Researcher: The target is a GST C-terminal domain-containing protein from Ktedonobacterales, and the chain used here may be only one domain of it. The binder is a minibinder of 65 residues.
Target sequence: MDFEQGYRLTRQAWIDGVKAFHPTPKEAYILPWEKMSSWEQEAVKALYQHVRNIILPGLKEDIRISPEHGGYLVCSIWNVLMFQLLRDPKPSYVKHFNELDEWQQKTDIKMFEAIEATVLQEISLQR
Starting binder: MTTGEKLEELVDRLIEAMESKDFEEAQEALIELFEEIKKLSDDEEKEKLYEKHIVRFYRELAKRR

Backbone model:
Amino acid sequence: MDFEQGYRLTRQAWIDGVKAFHPTPKEAYILPWEKMSSWEQEAVKALYQHVRNIILPGLKEDIRISPEHGGYLVCSIWNVLMFQLLRDPKPSYVKHFNELDEWQQKTDIKMFEAIEATVLQEISLQR
Amino acid sequence: MTTGEKLEELVDRLIEAMESKDFEEAQEALIELFEEIKKLSDDEEKEKLYEKHIVRFYRELAKRR
Repeated sequence: MDFEQGYRLTRQAWIDGVKAFHPTPKEAYILPWEKMSSWEQEAVKALYQHVRNIILPGLKEDIRISPEHGGYLVCSIWNVLMFQLLRDPKPSYVKHFNELDEWQQKTDIKMFEAIEATVLQEISLQR
Repeated sequence: MTTGEKLEELVDRLIEAMESKDFEEAQEALIELFEEIKKLSDDEEKEKLYEKHIVRFYRELAKRR
């Protein structure tokens, strides 16, 4: 698994989640990778890397957490990145997981599951 | 404070914050954890300490299903 494949799959999981769960998705929510701004691309790369760094040791021990905890982690890490990358992030960019609309909670869970599957495949290839 | 003591403390804070739904504390603990992760590069002993505490984190969360 290379780094680019990982963060591309993370973005695709966001796109898939918005399409599946959002009642009226806007095109701006699901821009393909090549149309995203530079800072948004960097945010997705960092999200993948940080989530992977946290989940890999647990997955190597064959321990799984709930999808809800996974979505919580994705949301919390995204908020950290927004405060690091933006001088004054909009309140809507940094909502806590329980404040999110259902479509976004489900989409964050879908991103966690995609990253988890990617990391599990990485572990499998190393065994 | 040793790396092991700091990682133990940060993981304890993160577990408690997630269990209590204290989202601001969870984010602060994550910020500090990411700073510690940056310090682990090229130090196998410190990387093993990190892995130990993340496994503990995962076990505690798994109990909460």
What does the site look like?

Modeller: It is mostly helical, with one loop running through I63, R64, I65 and S66. Greasy residues such as I54, L73, I77 and V80 share the surface with polar or aromatic ones such as H50, H69, Y72, N79 and H96. The binder covers it with three helices. From helix 2, F23, Q27 and F34 face the target's helices, while from helix 3, Y58 reaches target I55, G58, I63 and I65. Everything here, structures and outcomes alike, is computed by a prediction model, and no experiment has checked it.

Researcher: Start with E19F. Binder E19 sits on helix 1 and has no steady contact with the target. Does the mutation weaken or strengthen the predicted grip?

Modeller: It strengthens it, by prediction, so F19 joins the reference. The new ring rests against target H69, and the binder's F23 also picks up target F97. A likely reason is that a charged side chain with no partner gives way to a greasy one that can bury itself against the target.

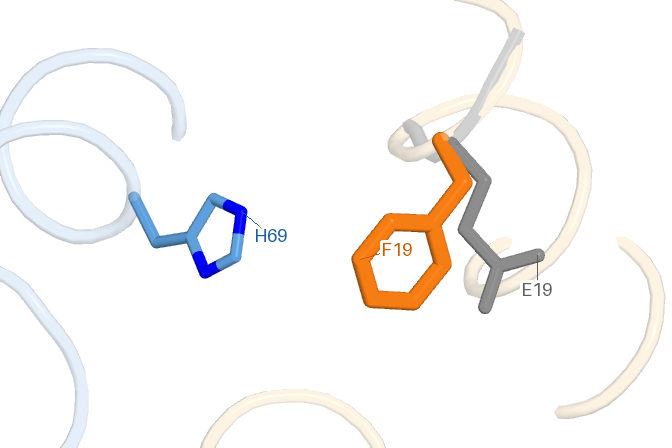
E19F beside target H69, with the old side chain in gray, the new one in orange and the target's residues in blue. The close-ups each come from a single predicted structure, whose polar contacts are dashed; only those that persist from model to model count as bonds in the text.

Researcher: Next is F34V. Binder F34, on helix 2, packs against target H50, I54 and I77. True or false: with this mutation, the binder is predicted to hold the target less well than the reference?

Modeller: True, it is predicted to bind less well, and F34 stays. V34 keeps only H50 among those three. Elsewhere, M18 loses target L73, F23 loses F97 and Q27 loses V80. Valine is also greasy but much smaller, so it probably fills too little of this pocket.

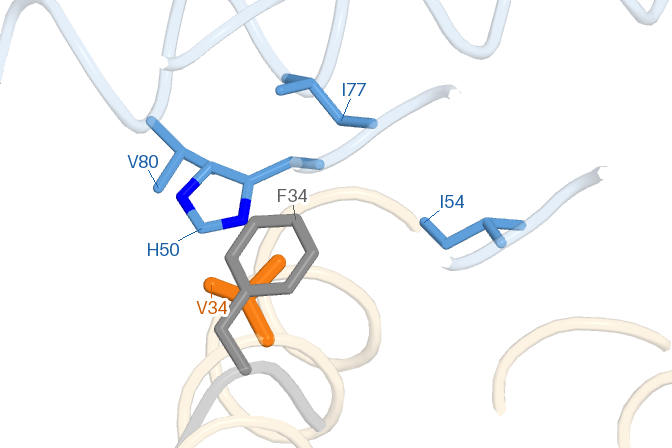
F34V with target residues H50, I54, I77 and V80.

Researcher: Now the end of the chain. Binder R65 lies in a loop and touches target S66. Is it true that R65Q would leave predicted binding unaffected?

Modeller: No, binding is predicted to drop sharply, and R65 is kept. Yet Q65 appears well placed: it packs on target I65 and S66 and hydrogen-bonds to S66, both to its side chain and to its backbone. Further away, Q27 loses target S76 and F34 loses target I54, while the binder's own I54 gains target I54. These contacts don't account for so large a fall.

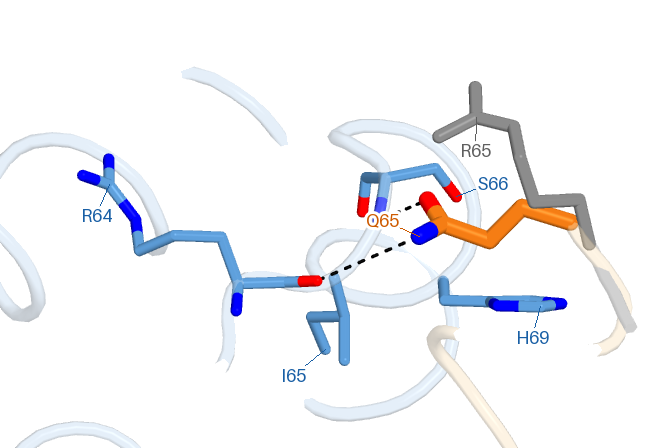
R65Q with target residues R64, I65, S66 and H69.

Researcher: Consider Y58E, on helix 3. Binder Y58 packs against target I55, G58, I63 and I65. Claim: the variant and the reference are predicted to bind about equally. True or false?

Modeller: False; the variant is predicted to bind far worse, so Y58 remains. The model doesn't settle on a placement firm enough for E58's contacts to be read. The probable cause is burial: glutamate brings a negative charge into a largely greasy setting, where the tyrosine ring had been covering isoleucines.

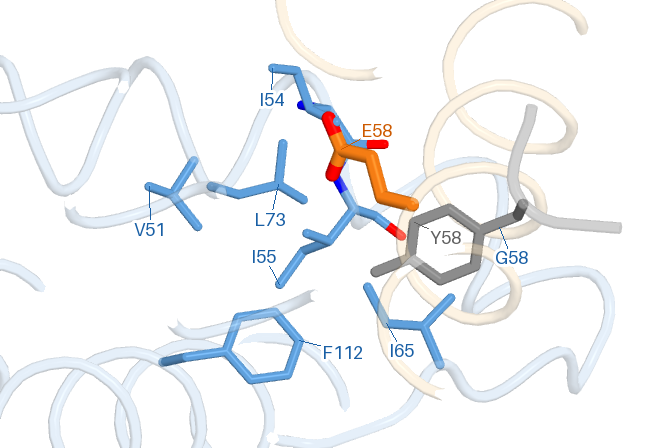
Y58E, laid onto the earlier design's pose, with target residues V51, I54, I55, G58, I65, L73 and F112.

Researcher: Back to binder position 34 with F34N. The phenylalanine still packs on target H50, I54 and I77. Does asparagine weaken or strengthen the predicted grip?

Modeller: It weakens it severely, according to the prediction, and F34 stays again. As with Y58E, no trustworthy placement emerges, so there are no new contacts to describe. Asparagine is both small and polar, a poor match for target I54 and I77. Valine, which is small but greasy, costs less here, which suggests that polarity adds to the loss of size.

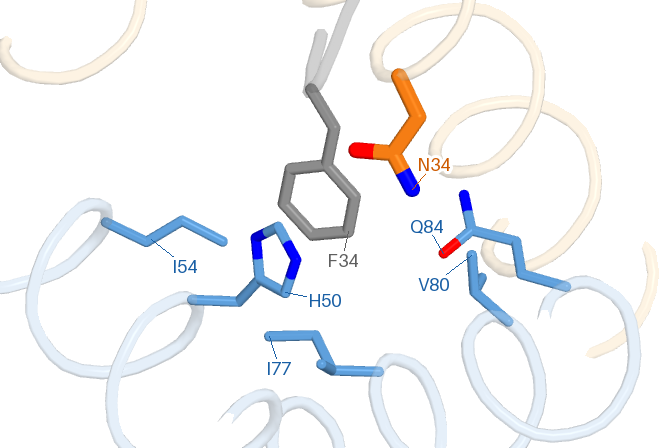
F34N with target residues H50, I54, I77, V80 and Q84.

Researcher: Take M18L, on helix 1. Binder M18 packs on target H69, Y72 and L73. True or false: the mutated binder is predicted to bind less well than the reference?

Modeller: False; it is predicted to bind better, and L18 enters the reference alongside F19. The contacts at the site itself shrink, since L18 keeps only target Y72. Helix 2 gains a little: Q27 now hydrogen-bonds to target H96, and L30 reaches I77. Those gains may contribute, but the contacts alone don't clearly explain the improvement.

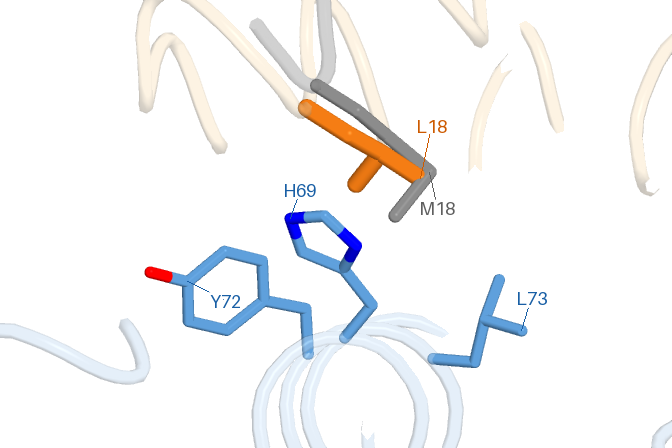
M18L with target residues H69, Y72 and L73.

Researcher: K21E reverses a charge in the loop between helices 1 and 2. Binder K21 only brushes target Y72. Would predicted binding be unaffected?

Modeller: Yes, essentially unaffected, as far as the prediction goes, and K21 is retained. E21 packs on target Y72 and hydrogen-bonds to it, but its negative charge also comes close to target E68. The attraction and the repulsion may roughly cancel.

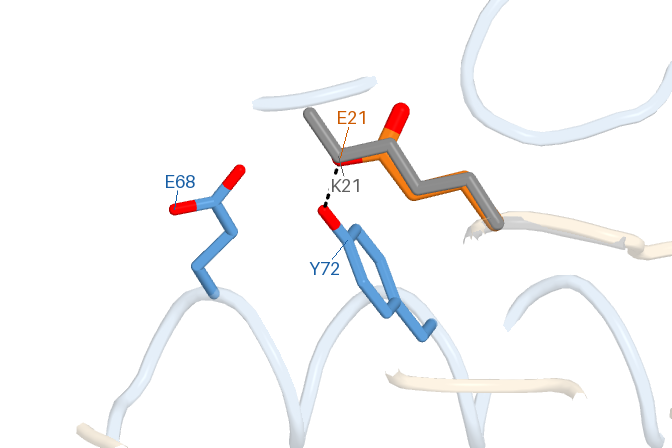
K21E with target residues E68 and Y72.

Researcher: F23H changes the start of helix 2. Binder F23 packs on target Y72, H96, F97 and N98. Are the variant and the reference predicted to bind about equally, true or false?

Modeller: False; the variant is predicted to bind worse, so F23 stays. H23 still packs on target Y72 and H96, and it hydrogen-bonds to Y72, but it loses F97 and N98. L30 also loses target I77. In return, the binder's I54 gains target I54, and the backbone of L61 hydrogen-bonds to target H69. Histidine is aromatic but smaller and more polar than phenylalanine, so the new hydrogen bond probably doesn't repay the lost greasy contact.

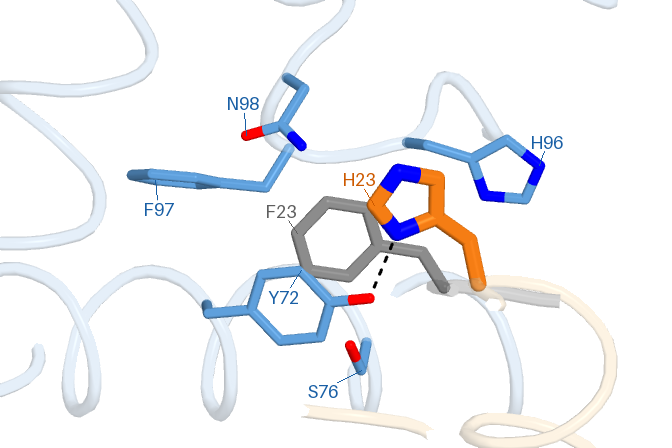
F23H with target residues Y72, S76, H96, F97 and N98.

Researcher: Y58F removes only a hydroxyl from binder Y58, which packs on target I55, G58, I63 and I65. Does that weaken or strengthen the predicted grip?

Modeller: It is predicted to weaken it, though not as drastically as Y58E, and the tyrosine is kept. F58 holds every one of those contacts and adds target I54, so lost packing is not the explanation. The hydroxyl may help in some way, perhaps by suiting a partly polar surrounding, but no hydrogen bond from it is seen in the reference.

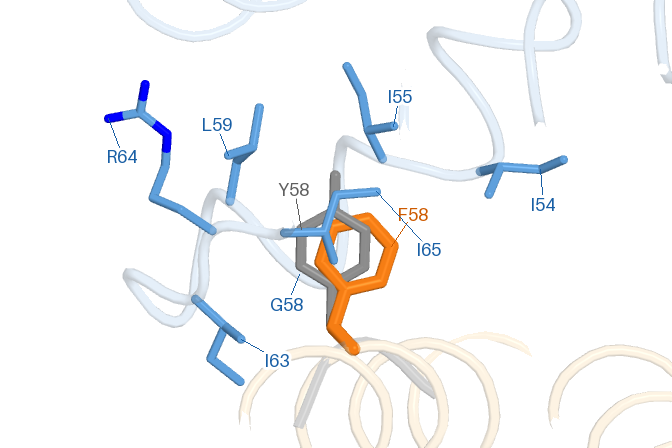
Y58F with target residues I54, I55, G58, L59, I63, R64 and I65.

Researcher: Q27L puts a greasy residue in the middle of helix 2. Binder Q27 packs on target S76, N79 and V80 and hydrogen-bonds to N79 and H96. True or false: the variant is predicted to bind less well than the reference?

Modeller: True, and by a wide margin in the prediction; Q27 stays. The whole binder shifts on the target. L27 now packs on target L73, S76 and I77, while L18 loses Y72, F19 loses H69 and F23 loses H96. Y58 and the binder's I54 both gain target I54, and L61's backbone hydrogen-bonds to H69. Leucine can't replace the hydrogen bonds glutamine makes to N79 and H96, which probably matters most.

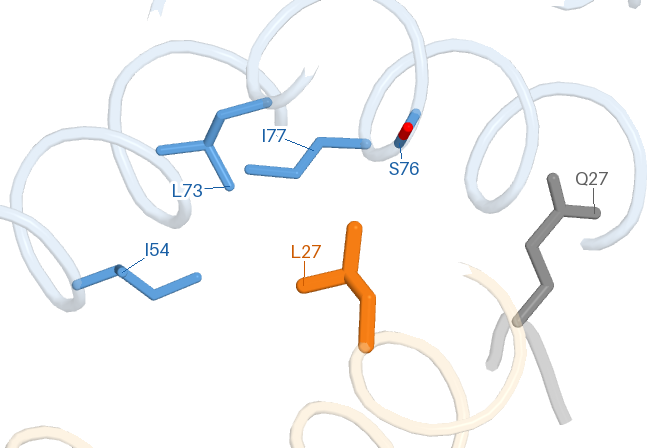
Q27L, with the old binder laid onto the new pose, and target residues I54, L73, S76 and I77.

Researcher: A26L enlarges the neighbouring side chain. Binder A26, on helix 2, makes only slight contact with target S76. Is predicted binding left unaffected?

Modeller: No, binding is predicted to rise, and L26 joins F19 and L18 in the reference. L26 packs properly on target S76. L18 regains target H69 and L33 reaches I54, though F57 loses L73 and L61 loses H69. The larger greasy side chain plausibly fills space that alanine leaves open.

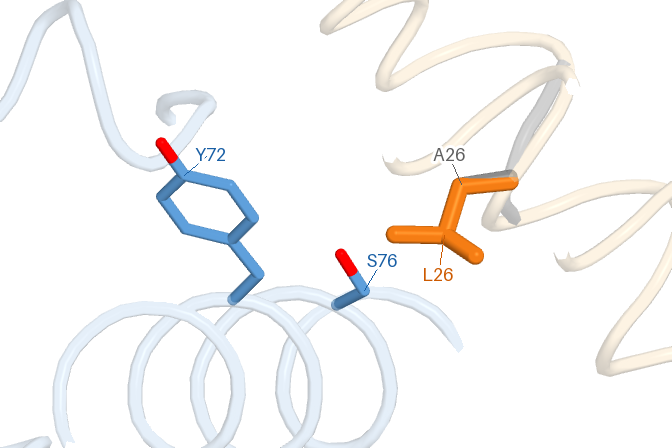
A26L with target residues Y72 and S76.

Researcher: E24D shortens an acidic side chain near the start of helix 2. Binder E24 lies at the edge of contact with target H96. Claim: the variant and the reference are predicted to bind about equally. True or false?

Modeller: True, about equally, by prediction, so E24 is left in place. D24 packs on target H96 and hydrogen-bonds to it, and R59 forms a salt bridge with target E61. Neither new contact brings a predicted gain, perhaps because polar contacts at an exposed edge compete with water.

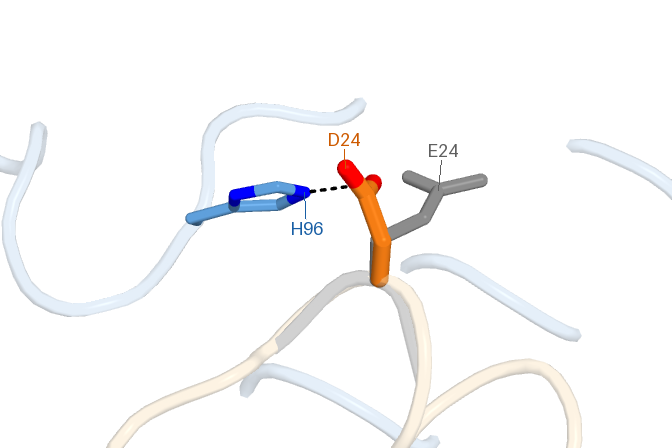
E24D with target residue H96.

Researcher: E24P tries something quite different there, where E24 still has only that marginal contact with target H96. Is the predicted grip weaker or stronger?

Modeller: Neither; the predicted grip is essentially unchanged, and the reference keeps E24. P24 packs on target H96 and L26 gains Y72, while F57 loses I54. Proline usually disrupts a helix, but it is tolerated better in the first turn, which may be why it does no visible harm here.

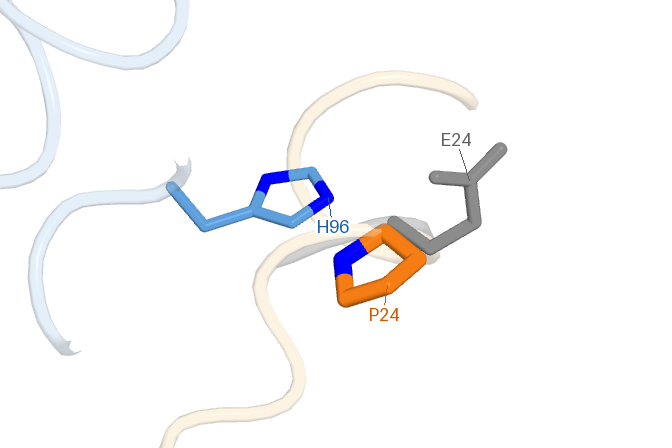
E24P with target residue H96.

Researcher: Return to the chain end with R65E. In the current reference, binder R65 hydrogen-bonds to the backbone of target R64. True or false: the variant is predicted to bind less well?

Modeller: False; it is predicted to bind just as well, and R65 is carried on. E65 gives up that hydrogen bond and makes others to target S66 and H69. L26 also gains Y72 and R59 pairs with E61, while F57 loses I54. One set of polar contacts seems to replace another, so a positive charge doesn't look essential here.

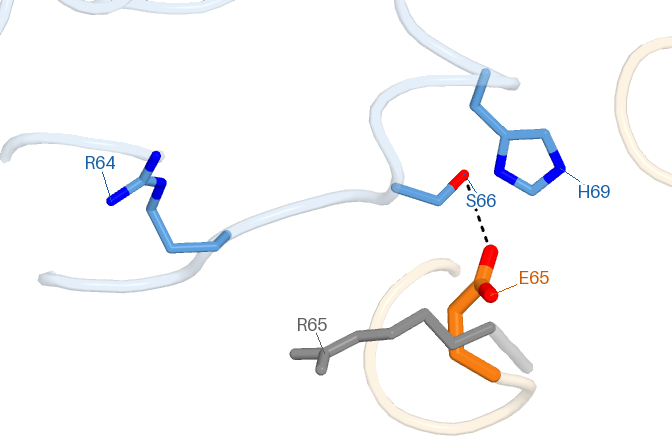
R65E with target residues R64, S66 and H69.

Researcher: V55L adds a little bulk on helix 3. Binder V55 packs on target P57 and E61. Would predicted binding be unaffected?

Modeller: No, it is predicted to drop, so V55 stays. L55 touches the same two residues, P57 and E61. The differences are elsewhere: L33 and F34 both lose target I54, while Y58 gains R64. The extra bulk may push helix 3 slightly out of place, at the expense of those helix 2 contacts.

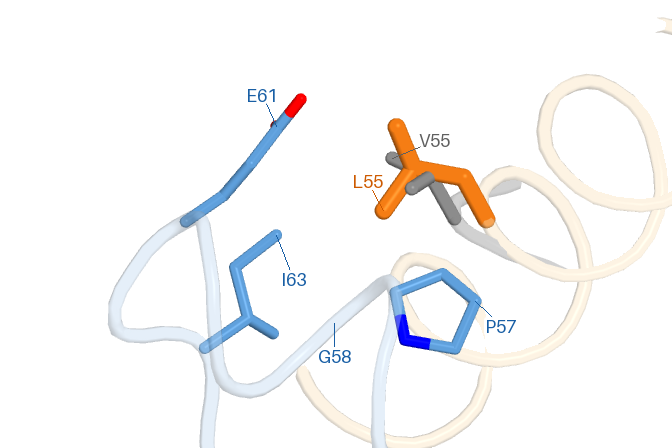
V55L with target residues P57, G58, E61 and I63.

Researcher: F19L revisits helix 1, where binder F19 packs on target H69. Are the variant and the reference predicted to bind about equally, true or false?

Modeller: True, about equally in the prediction, and F19 is kept. L19 has only faint contact with target H69, but L18 gains L73 and R65 packs on I65. Leucine is greasy too, so what position 19 favors may be a greasy side chain in general rather than an aromatic ring.

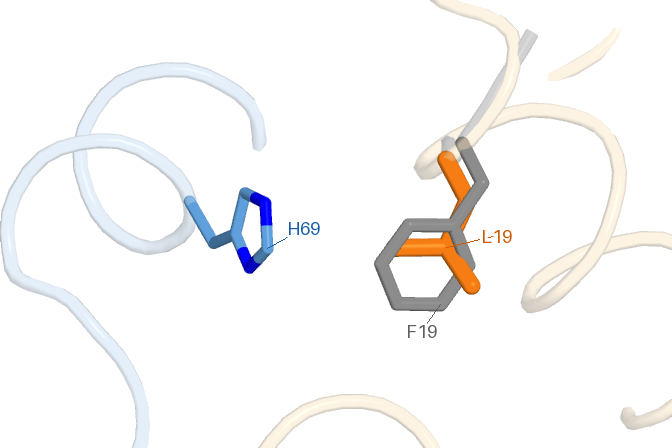
F19L with target residue H69.

Researcher: R65N is another change at the chain end, where binder R65 hydrogen-bonds to the backbone of target R64. Does it weaken or strengthen the predicted grip?

Modeller: Neither; the grip is predicted to stay essentially the same, and R65 remains. N65 loses the hydrogen bond and just grazes target S66. That suggests the bond contributes little, as a contact at a loose chain end often does.

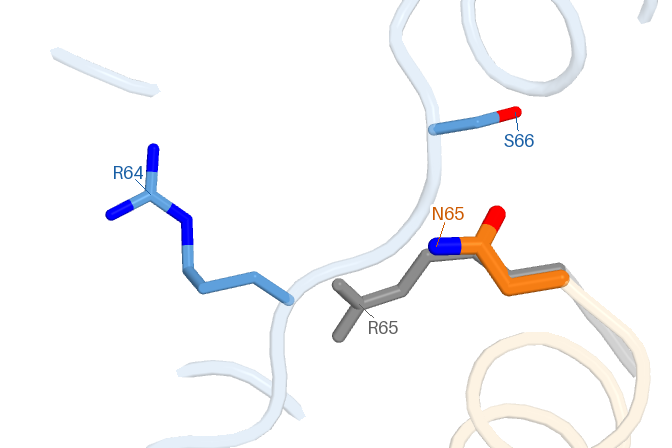
R65N with target residues R64 and S66.

Researcher: Which design is the overall best, then?

Modeller: The one carrying E19F, M18L and A26L, predicted to bind far better than the starting design.
Final binder: MTTGEKLEELVDRLIEALFSKDFEELQEALIELFEEIKKLSDDEEKEKLYEKHIVRFYRELAKRR

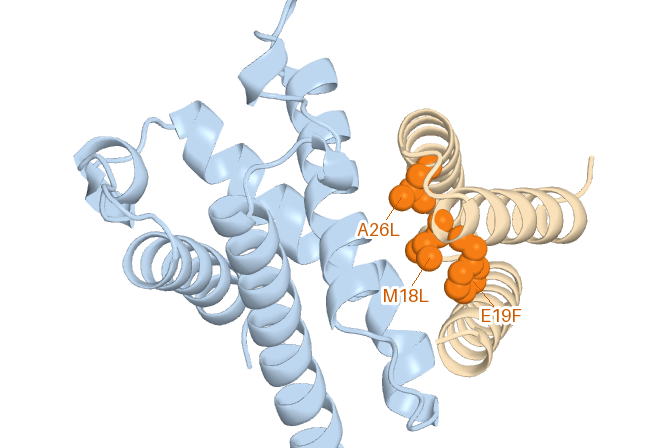
The whole final complex, with the target in pale blue, the binder in pale orange and the side chains that differ from the start as orange spheres.

Researcher: What does this target want from a binder?

Modeller: The predictions favor a greasy, well-filled helix 2 with one polar residue at its centre. Binder position 34 needs a large greasy side chain against target H50, I54 and I77: valine loses ground and asparagine loses far more. Position 23 favors phenylalanine over histidine beside Y72, H96, F97 and N98. Position 27 should stay glutamine, which hydrogen-bonds to N79; leucine there is strongly disfavored. At position 26, leucine beats alanine.

On helix 3, position 58 wants tyrosine against I55, G58, I63 and I65. Phenylalanine is worse despite keeping the packing, and glutamate is much worse. Position 55 prefers valine to leucine beside P57 and E61.

On helix 1, leucine is favored over methionine at position 18, for reasons the contacts leave open. Position 19 favors phenylalanine over glutamate near H69, and leucine does about as well as phenylalanine.

Some places matter less. Position 21 accepts either charge, and position 24 accepts glutamate, aspartate or proline. Position 65 is harder to read: glutamate and asparagine are neutral in the later reference, yet glutamine is far worse in an earlier one, so no simple rule fits.

The things to avoid are a charge at 58, a small or polar residue at 34 and a greasy one at 27. A new hydrogen bond is also no guarantee of a better design: F23H and R65Q each gain at least one and are still predicted to bind worse.